The binder covered a lysine-rich surface of an HNH endonuclease from Clostridium, made up of a loop near the N-terminus, a little strand and a broad helical face. The binder was a 114-residue nanobody, numbered here sequentially rather than by an antibody scheme.

Target sequence: MEQCKVCGKNLDIKVHDIIKRNQCSVMSQAPINKVCLCSKHSRYALDVRSKLYLQKKLFKLFSKKYYHKDEIEQLLRIDREDVDNLVRNLNWKKEGYENMEIIKTCMGGILYAK

Starting nanobody: QVQLVESGGGLVQVGGSLRLSCVVSGSTLSVYDMGWYRQAPGKRREMVADIEDDGITYYAGSVKGRFTISRDNAKKTSYLQMNNVKPEDTGVYYCRLENFNDYWGQGTQVTVSS

Here is the predicted structure of the unmutated complex.
């Protein structure tokens, strides 16, 4: 039973993207970017607090310095084509792609600050 | 509305064990991540352990293998089991509850003596 992320109630629930397609299209496919909200709290989908929450989750998820494509695929639960699109403009190193660049790209090219 | 009450702090000898509890009132726990933070005198508050709404856990390197975070959503409680404590574990321990909003307890003192 789906629950509103803000209040925990299970009535009038809709799924929202925290990072919108025009900010990072790949994130429309990532479960970590989805949030359930009731009609009373639907405004949180546009609220900076939801972006800060997602960003914190991504920092936890990408806690190592470097990641290879197969690791990004598994962590974000997106397919290889989406991983290729996500990282296409990032510098590749022998160790993989740098975590901060992955996170920033997922967030639409900027990092949010409190 | 949302309130967090920590308990279980106190004096413990080096190498000993202590169990902290955080009881939450005023909300449904299942939609929140829960965490334990600590602050020693003159230092910044630091993350000790985090348990997400889906049960995934994260630990600071300094406590990994010694501390265990858990949650019981039915009892609206988070636990921190502290084993093999060291002098550097001394501080005030704060329970944190977060989703898009962020809530803190008032803290419980843990003092590790030799």
């Amino acid at each position: 039973m789906e629950q509103c992320k803000v209040c925990g109630k299970n009535l009038d629930i809709k799924v929202h993207d925290i990072i919108k397609r025009n900010q990072c299209s790949v994130m429309s496919q990532a479960p970590i970017n989805k949030v359930c909200l009731c009609s009373k709290h639907s405004r949180y989908a546009l609220d900076v607090r939801s972006k800060l929450y997602l960003q914190k989750k991504l920092f936890k998820l990408f806690s190592k310095k470097y990641y290879h494509k197969d690791e990004i695929e598994q962590l974000l639960r997106i397919d290889r084509e989406d991983v290729d699109n996500l990282v296409r403009n990032l510098n590749w190193k022998k160790e993989g792609y740098e975590n901060m660049e992955i996170i920033k790209t997922c967030m639409g090219g900027i990092l949010y600050a409190k | 509305q949302v309130q967090l009450v920590e308990s279980g702090g106190g004096l413990v000898q080096v190498g000993g064990s202590l169990r902290l509890s955080c009881v939450v009132s005023g909300s449904t726990l299942s939609v929140y991540d829960m965490g334990w933070y600590r602050q020693a005198p003159g230092k910044r508050r630091e993350m000790v352990a985090d348990i997400e709404d889906d049960g995934i856990t994260y630990y600071a390197g300094s406590v990994k293998g010694r501390f265990t975070i858990s949650r019981d959503n039915a009892k609206k409680t988070s636990y921190l089991q502290m084993n093999n404590v060291k002098p550097e574990d001394t501080g005030v321990y704060y329970c944190r509850l977060e989703n898009f909003n962020d809530y803190w307890g008032q803290g419980t003192q843990v003092t590790v003596s030799s």

All structures and outcomes were computed from predicted interfaces, not measured. Each mutant was built on the best design so far, called the template, and compared with it. Edits always refer to binder residues.

Binding after D33W+N99I was predicted to be much weaker. In the template, binder D33 formed a salt bridge with target K57 and a hydrogen bond to target Y53, while binder N99 hydrogen-bonded to the backbone of target K5. The mutant could not be placed reliably. Trading these polar groups for hydrophobic bulk probably removed anchors, though the edits could not be judged separately.

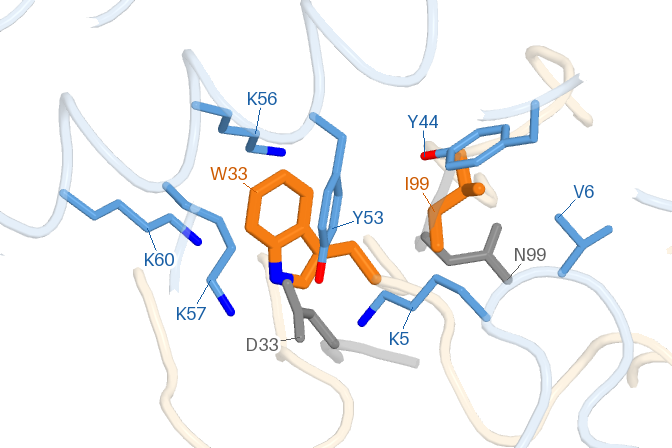
D33W+N99I near target K5, Y53 and K57, with old side chains in gray, new ones in orange and target residues in blue. These views use one predicted model apiece and draw its polar contacts as dashes; the text counts only contacts that most of the models share.

D53E+F100V was modelled as unfavorable against the target. Binder E53 kept the salt bridge to target K5. Binder F100 had nestled among target K5, V6, V35, Y44, R49, S50 and Y53, whereas valine reached only K5, Y44 and S50. An underfilled pocket seemed the likelier cause.

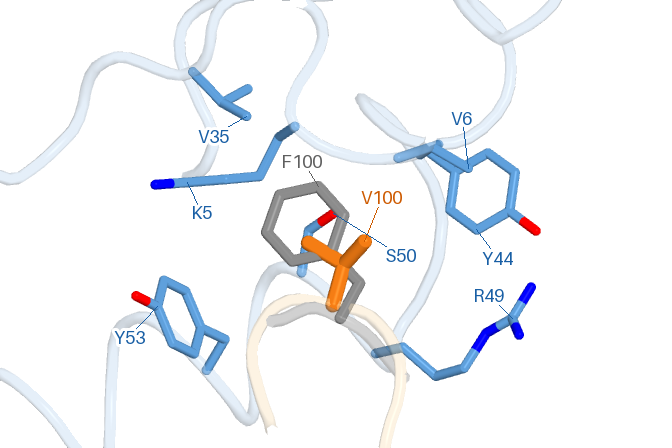
F100V among target K5, V6, V35, Y44 and Y53.

In terms of predicted binding, V31I+I56R was an improvement over the template. Binder I56 had made no lasting contact, but arginine reached target L61 and hydrogen-bonded to the backbone of target L75, despite the positive charge of target R77 nearby. Binder I31 only grazed target Q3 in this model, where valine had rested on Q3, K5 and G8, so the arginine's reach was the more plausible benefit. Both edits were carried forward.

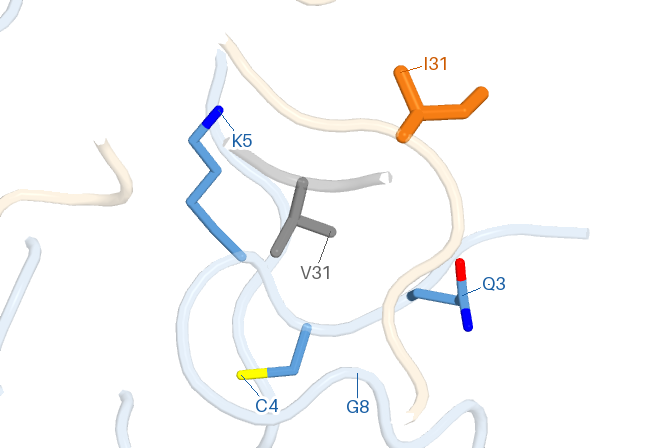
V31I beside target Q3, C4, K5 and G8.

Predicted binding after R96D+E98Y+F100K was much weaker, and no trustworthy pose emerged. Binder R96 had sat near the like-charged target K56, so reversing its charge might have offered some relief. However, the mutant also gave up the acid with which binder E98 paired with that lysine, and replaced the pocket-filling ring of binder F100 with a charge that would be costly to bury.

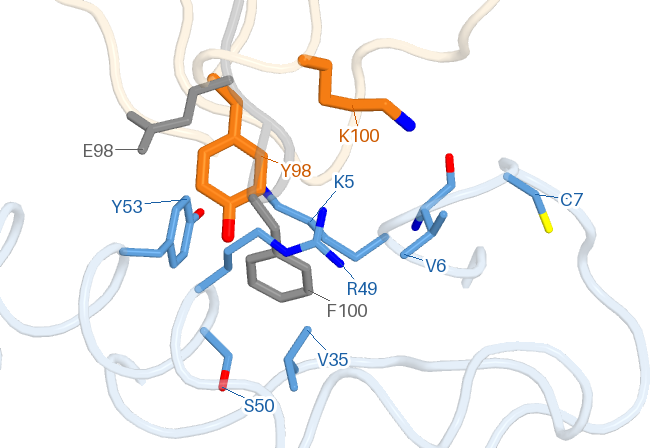
F100K+E98Y laid onto the template's pose, near target V6, V35, R49 and Y53.

E52F+Y58F+N101L was computed to be favorable. Binder E52 had formed salt bridges with target K57 and K60; phenylalanine instead lay against both lysines and target L61. Binder F58 kept the tyrosine's contact with target K60 and added L61. Lysine has a long hydrocarbon stem, so this patch could plausibly welcome nonpolar rings despite its charge. Binder L101 lost the asparagine's hydrogen bond to target R49, while binder D54 gained a salt bridge to target R77. All three edits entered the template.

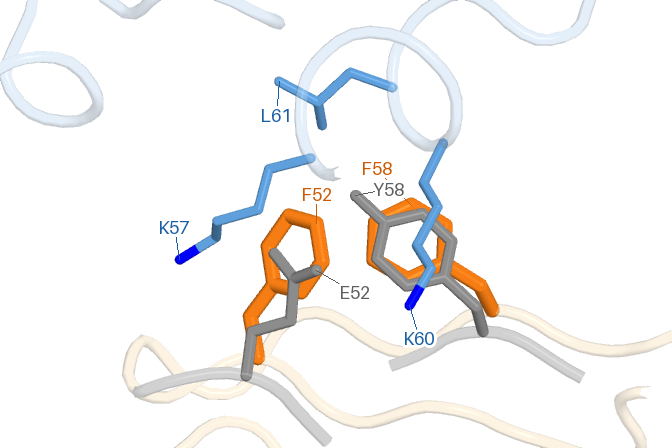
E52F+Y58F against target K57, K60 and L61.

For predicted binding, I31G+F58Y was a large step backward. In the updated template, binder I31 rested on target K5 and G8 and made a backbone hydrogen bond to K5. Glycine kept only that bond, and binder S30 lost its hydrogen bond to target Q3. Binder Y58 still covered target K60 and L61, which pointed to a looser hold on the N-terminal loop.

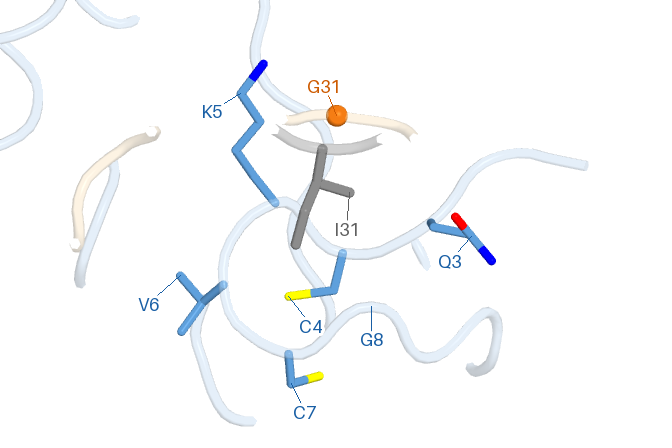
I31G beside target residues Q3 to G8.

Binding after T28R+D33G+F52L was expected to be weaker. Binder R28 touched target G8 as threonine had. Glycine at binder position 33 surrendered the hydrogen bond to target Y53 and the salt bridge to target K57, and binder L52 merely brushed the patch that phenylalanine had covered. Both smaller side chains appeared to leave gaps over the helical face.

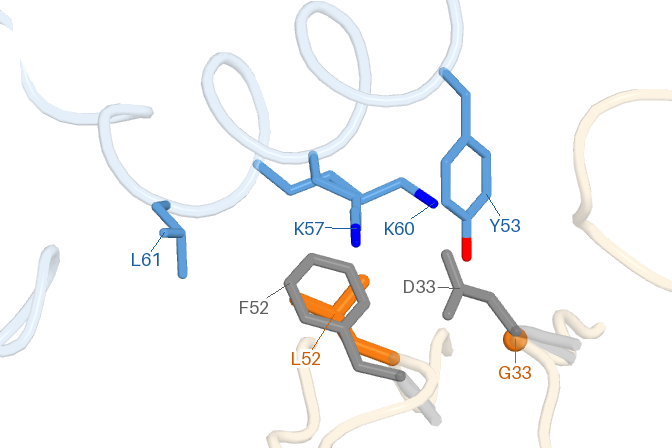
F52L+D33G facing target Y53, K57, K60 and L61.

Against this target, D33Q+F100Y was predicted to be strongly unfavorable. The model settled on no dependable pose, so the new contacts were unknown. Glutamine removed the charge that had paired with target K57, and tyrosine added a hydroxyl that the pocket around target V6 and V35 may not have accommodated. Either could have been responsible.

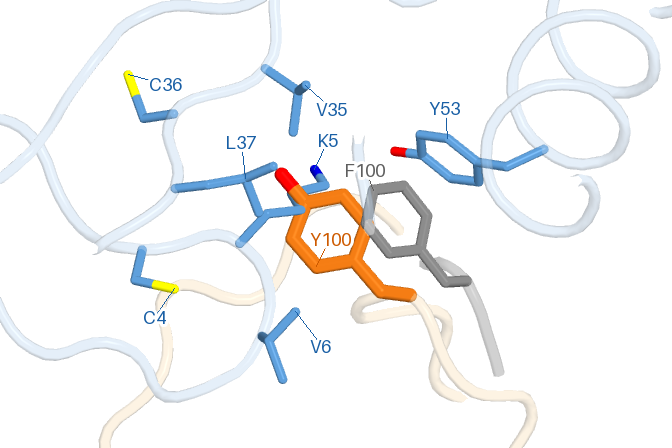
F100Y laid onto the template's pose, near target V6, V35, L37 and Y53.

In modelled binding, I31D+N99F fell far behind the template. Binder D31 kept the backbone hydrogen bond to target K5 but not the isoleucine's packing. Binder F99 still touched that lysine but lacked the amide that had bonded to its backbone. Neighboring binder F100 also slipped away from target K5 and V35, suggesting that the disturbance spread into the pocket.

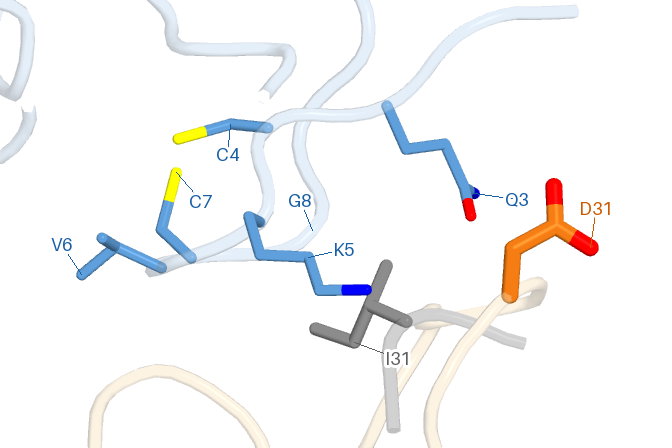
I31D beside target residues Q3 to G8.

Computed binding after D53E+F58W was weaker. Binder D53 had paired with both target K5 and K57, whereas the longer glutamate held only K5. Binder W58 covered target K60 and L61 without finding new partners, and binder R56 stopped packing against target R77. The length of the acid may have mattered as well as its charge.

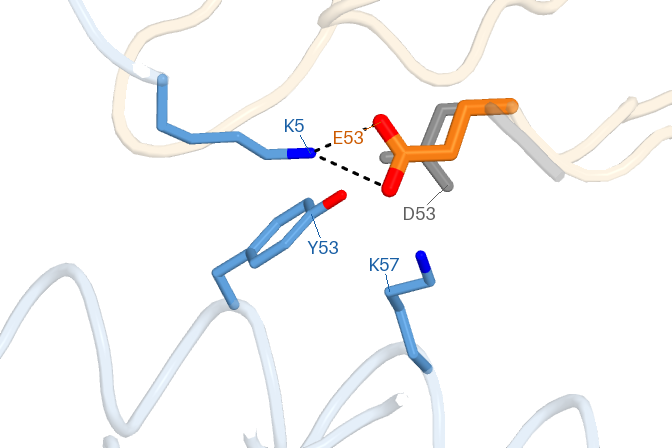
D53E near target K5, Y53 and K57.

I31V+F58Y+E98G came out strongly unfavorable in the prediction. Binder V31 still held the target's N-terminal loop and binder Y58 stayed on target K60 and L61, although binder F52 lost touch with L61. The sharpest change was at binder position 98, where glycine abandoned both the packing and the salt bridge with target K56, probably a substantial part of the cost.

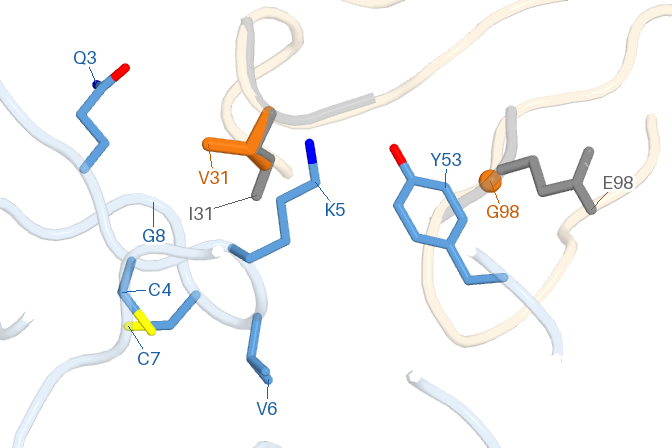
I31V+E98G with target Q3, K5, G8 and Y53.

In terms of expected binding, I31N+F52Q was a major setback. Binder N31 hydrogen-bonded to the backbone of target K5 but left G8. Binder Q52 exchanged the ring's broad packing for a hydrogen bond to target K57. Nearby, binder D54 lost its salt bridge to target R77 and binder R56 its bond to target L75. The amides seemed poor substitutes for nonpolar contact.

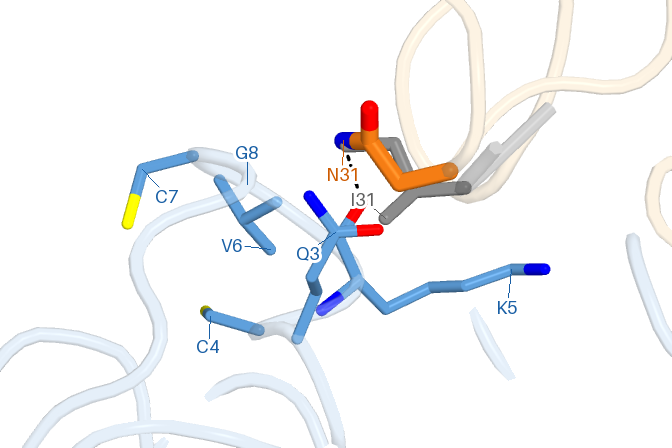
I31N beside target residues Q3 to G8.

Binding after I31L+D53Q+E98D was predicted to be weaker. Binder L31 lay against target G8 but no longer packed against K5, and neutral binder Q53 offered a hydrogen bond to target K5 in place of salt bridges to K5 and K57. Binder D98 stayed paired with target K56, leaving the lost charge and altered branching as the likelier causes.

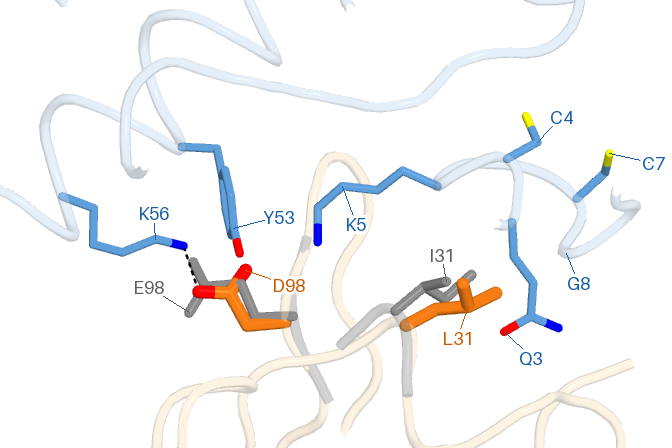
I31L+E98D with target K5, G8, Y53 and K56.

S30T+D102R had essentially no predicted effect. Binder T30 preserved the serine's hydrogen bond to target Q3 and added a backbone one. Binder D102 had scarcely met target K56, and arginine put a like charge near it. A small gain and a small penalty may have cancelled, or neither mattered much. The template was retained.

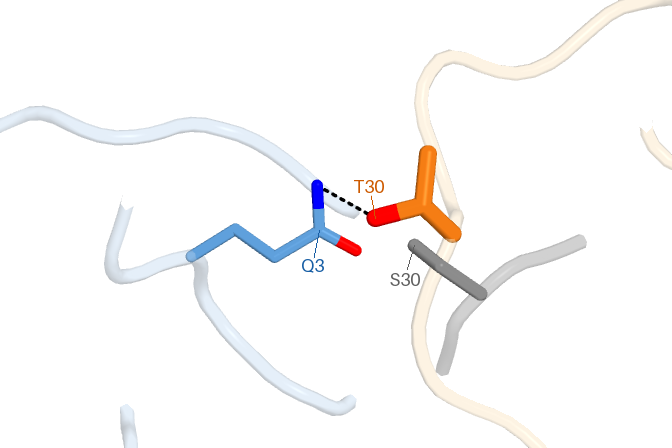
S30T next to target Q3.

For computed binding, D50E+F52L+F100W was a large step backward. Binder E50 kept the salt bridge to target K60 but lost the aspartate's packing there, and binder L52 held target K57 while releasing K60 and L61. Binder W100 still occupied the pocket, gaining target L37 and losing Y44. Thinner coverage around target K60 offered one explanation, though the larger ring may also have contributed.

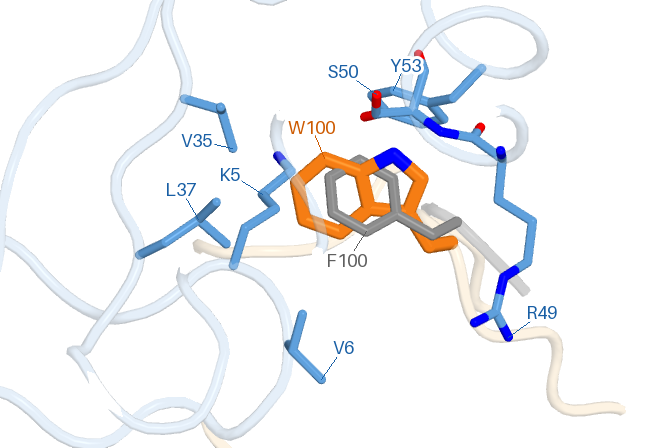
F100W among target V6, V35, L37, R49 and Y53.

Modelled binding after E98D+F100W was weaker. Binder D98 retained the salt bridge to target K56 without the glutamate's packing. Binder W100 lacked the phenylalanine's contacts with target Y44 and Y53, and binder N99 also came away from that Y53. A bigger ring apparently did not mean a closer fit.

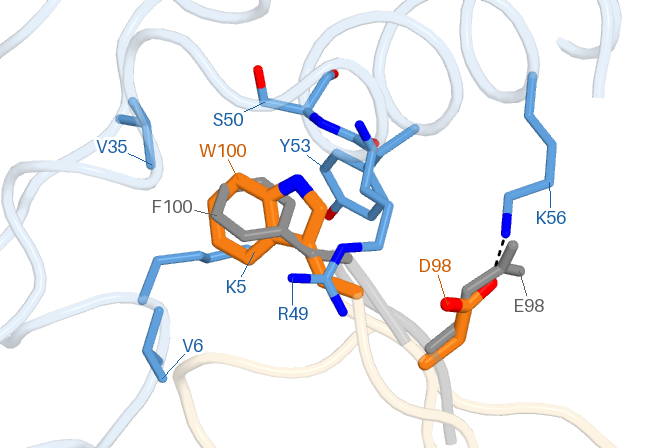
F100W+E98D with target V6, V35, Y53 and K56.

D33E+F52Y+D53E was computed to be strongly unfavorable. Binder E33 kept the aspartate's partners and added a salt bridge to target K5, while binder E53 lost its bridges to target K5 and K57. Binder Y52 bonded to the backbone of target K57 but left L61. Binder I31 also lost its hold on target K5 and G8, so these conservative edits together may have displaced the binder from that loop.

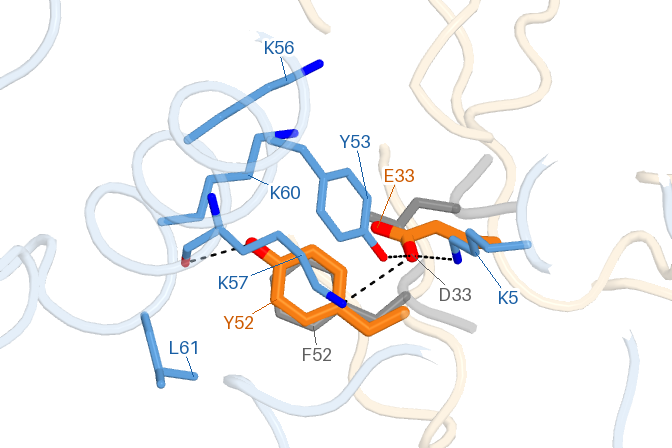
F52Y+D33E near target K5, Y53, K57, K60 and L61.

In terms of predicted binding, I31V+F58Y+L101N was a step backward from the template. These edits restored starting residues, and binder N101 regained its hydrogen bond to target R49 while binder V31 rested on target Q3 and K5. However, binder Y58 only skimmed target K60 and L61, and binder F52 lost L61. That packing was perhaps worth more than the recovered bond.

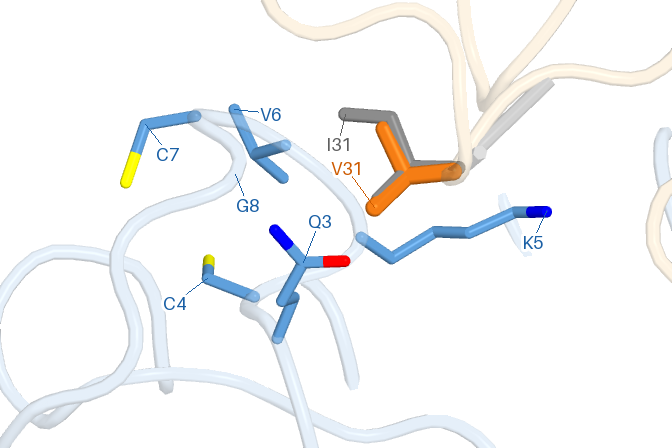
I31V beside target residues Q3 to G8.

Binding after T28Y+D33I was expected to be much weaker, and the mutant's placement was uncertain. Binder T28 had touched target G8. Isoleucine could reproduce neither the salt bridge from binder D33 to target K57 nor its hydrogen bond to target Y53. This fitted the decline of every mutant that altered D33, although none altered it alone.

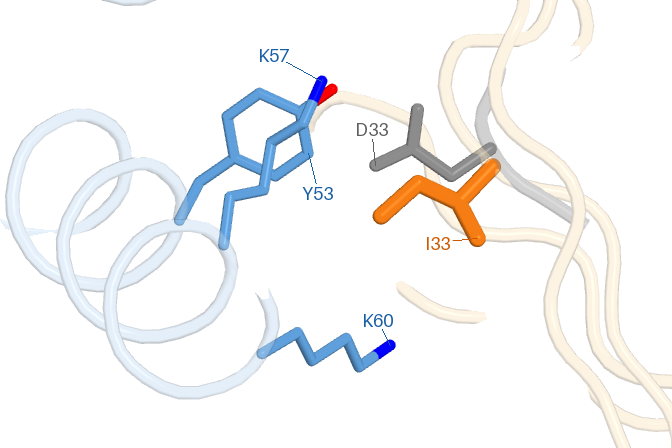
D33I laid onto the template's pose, near target Y53, K57 and K60.

The best design overall was V31I+E52F+I56R+Y58F+N101L. Its interface was modelled with confidence, and its predicted binding was far better than that of the starting nanobody.

Final nanobody: QVQLVESGGGLVQVGGSLRLSCVVSGSTLSIYDMGWYRQAPGKRREMVADIFDDGRTFYAGSVKGRFTISRDNAKKTSYLQMNNVKPEDTGVYYCRLENFLDYWGQGTQVTVSS

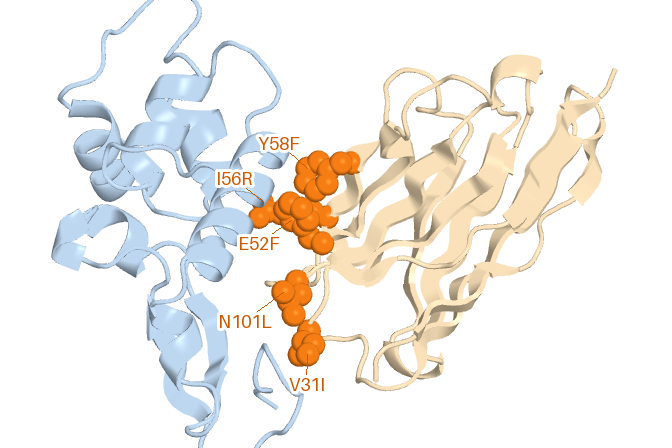
The whole final complex, with the target in pale blue, the binder in pale orange and the side chains that differ from the start as orange spheres.

The predictions favored a binder that combined aromatic packing with well-placed acids, though edits always came in groups and individual roles remained inferences. Phenylalanine was preferred at binder position 100, in the pocket lined by target V6, V35, Y44 and Y53, and at binder positions 52 and 58, over target K60 and L61. Around these rings, binder D33, D50, D53 and E98 met the target's lysines K57, K60, K5 and K56 respectively. At one edge, binder I31 supplied nonpolar contact with the N-terminal loop, supported by hydrogen bonds from binder N99 and a serine or threonine at binder position 30. At the other, binder R56 reached the backbone of target L75 and binder D54 paired with target R77.

The predictions disfavored mutants that removed or resized the lysine-facing acids, put glycine or a polar residue at binder position 31, made binder position 99 hydrophobic, or exchanged any of the three phenylalanines, even for another aromatic. On this surface, they favored pairing the lysines' charged tips with acids while covering their stems with nonpolar rings.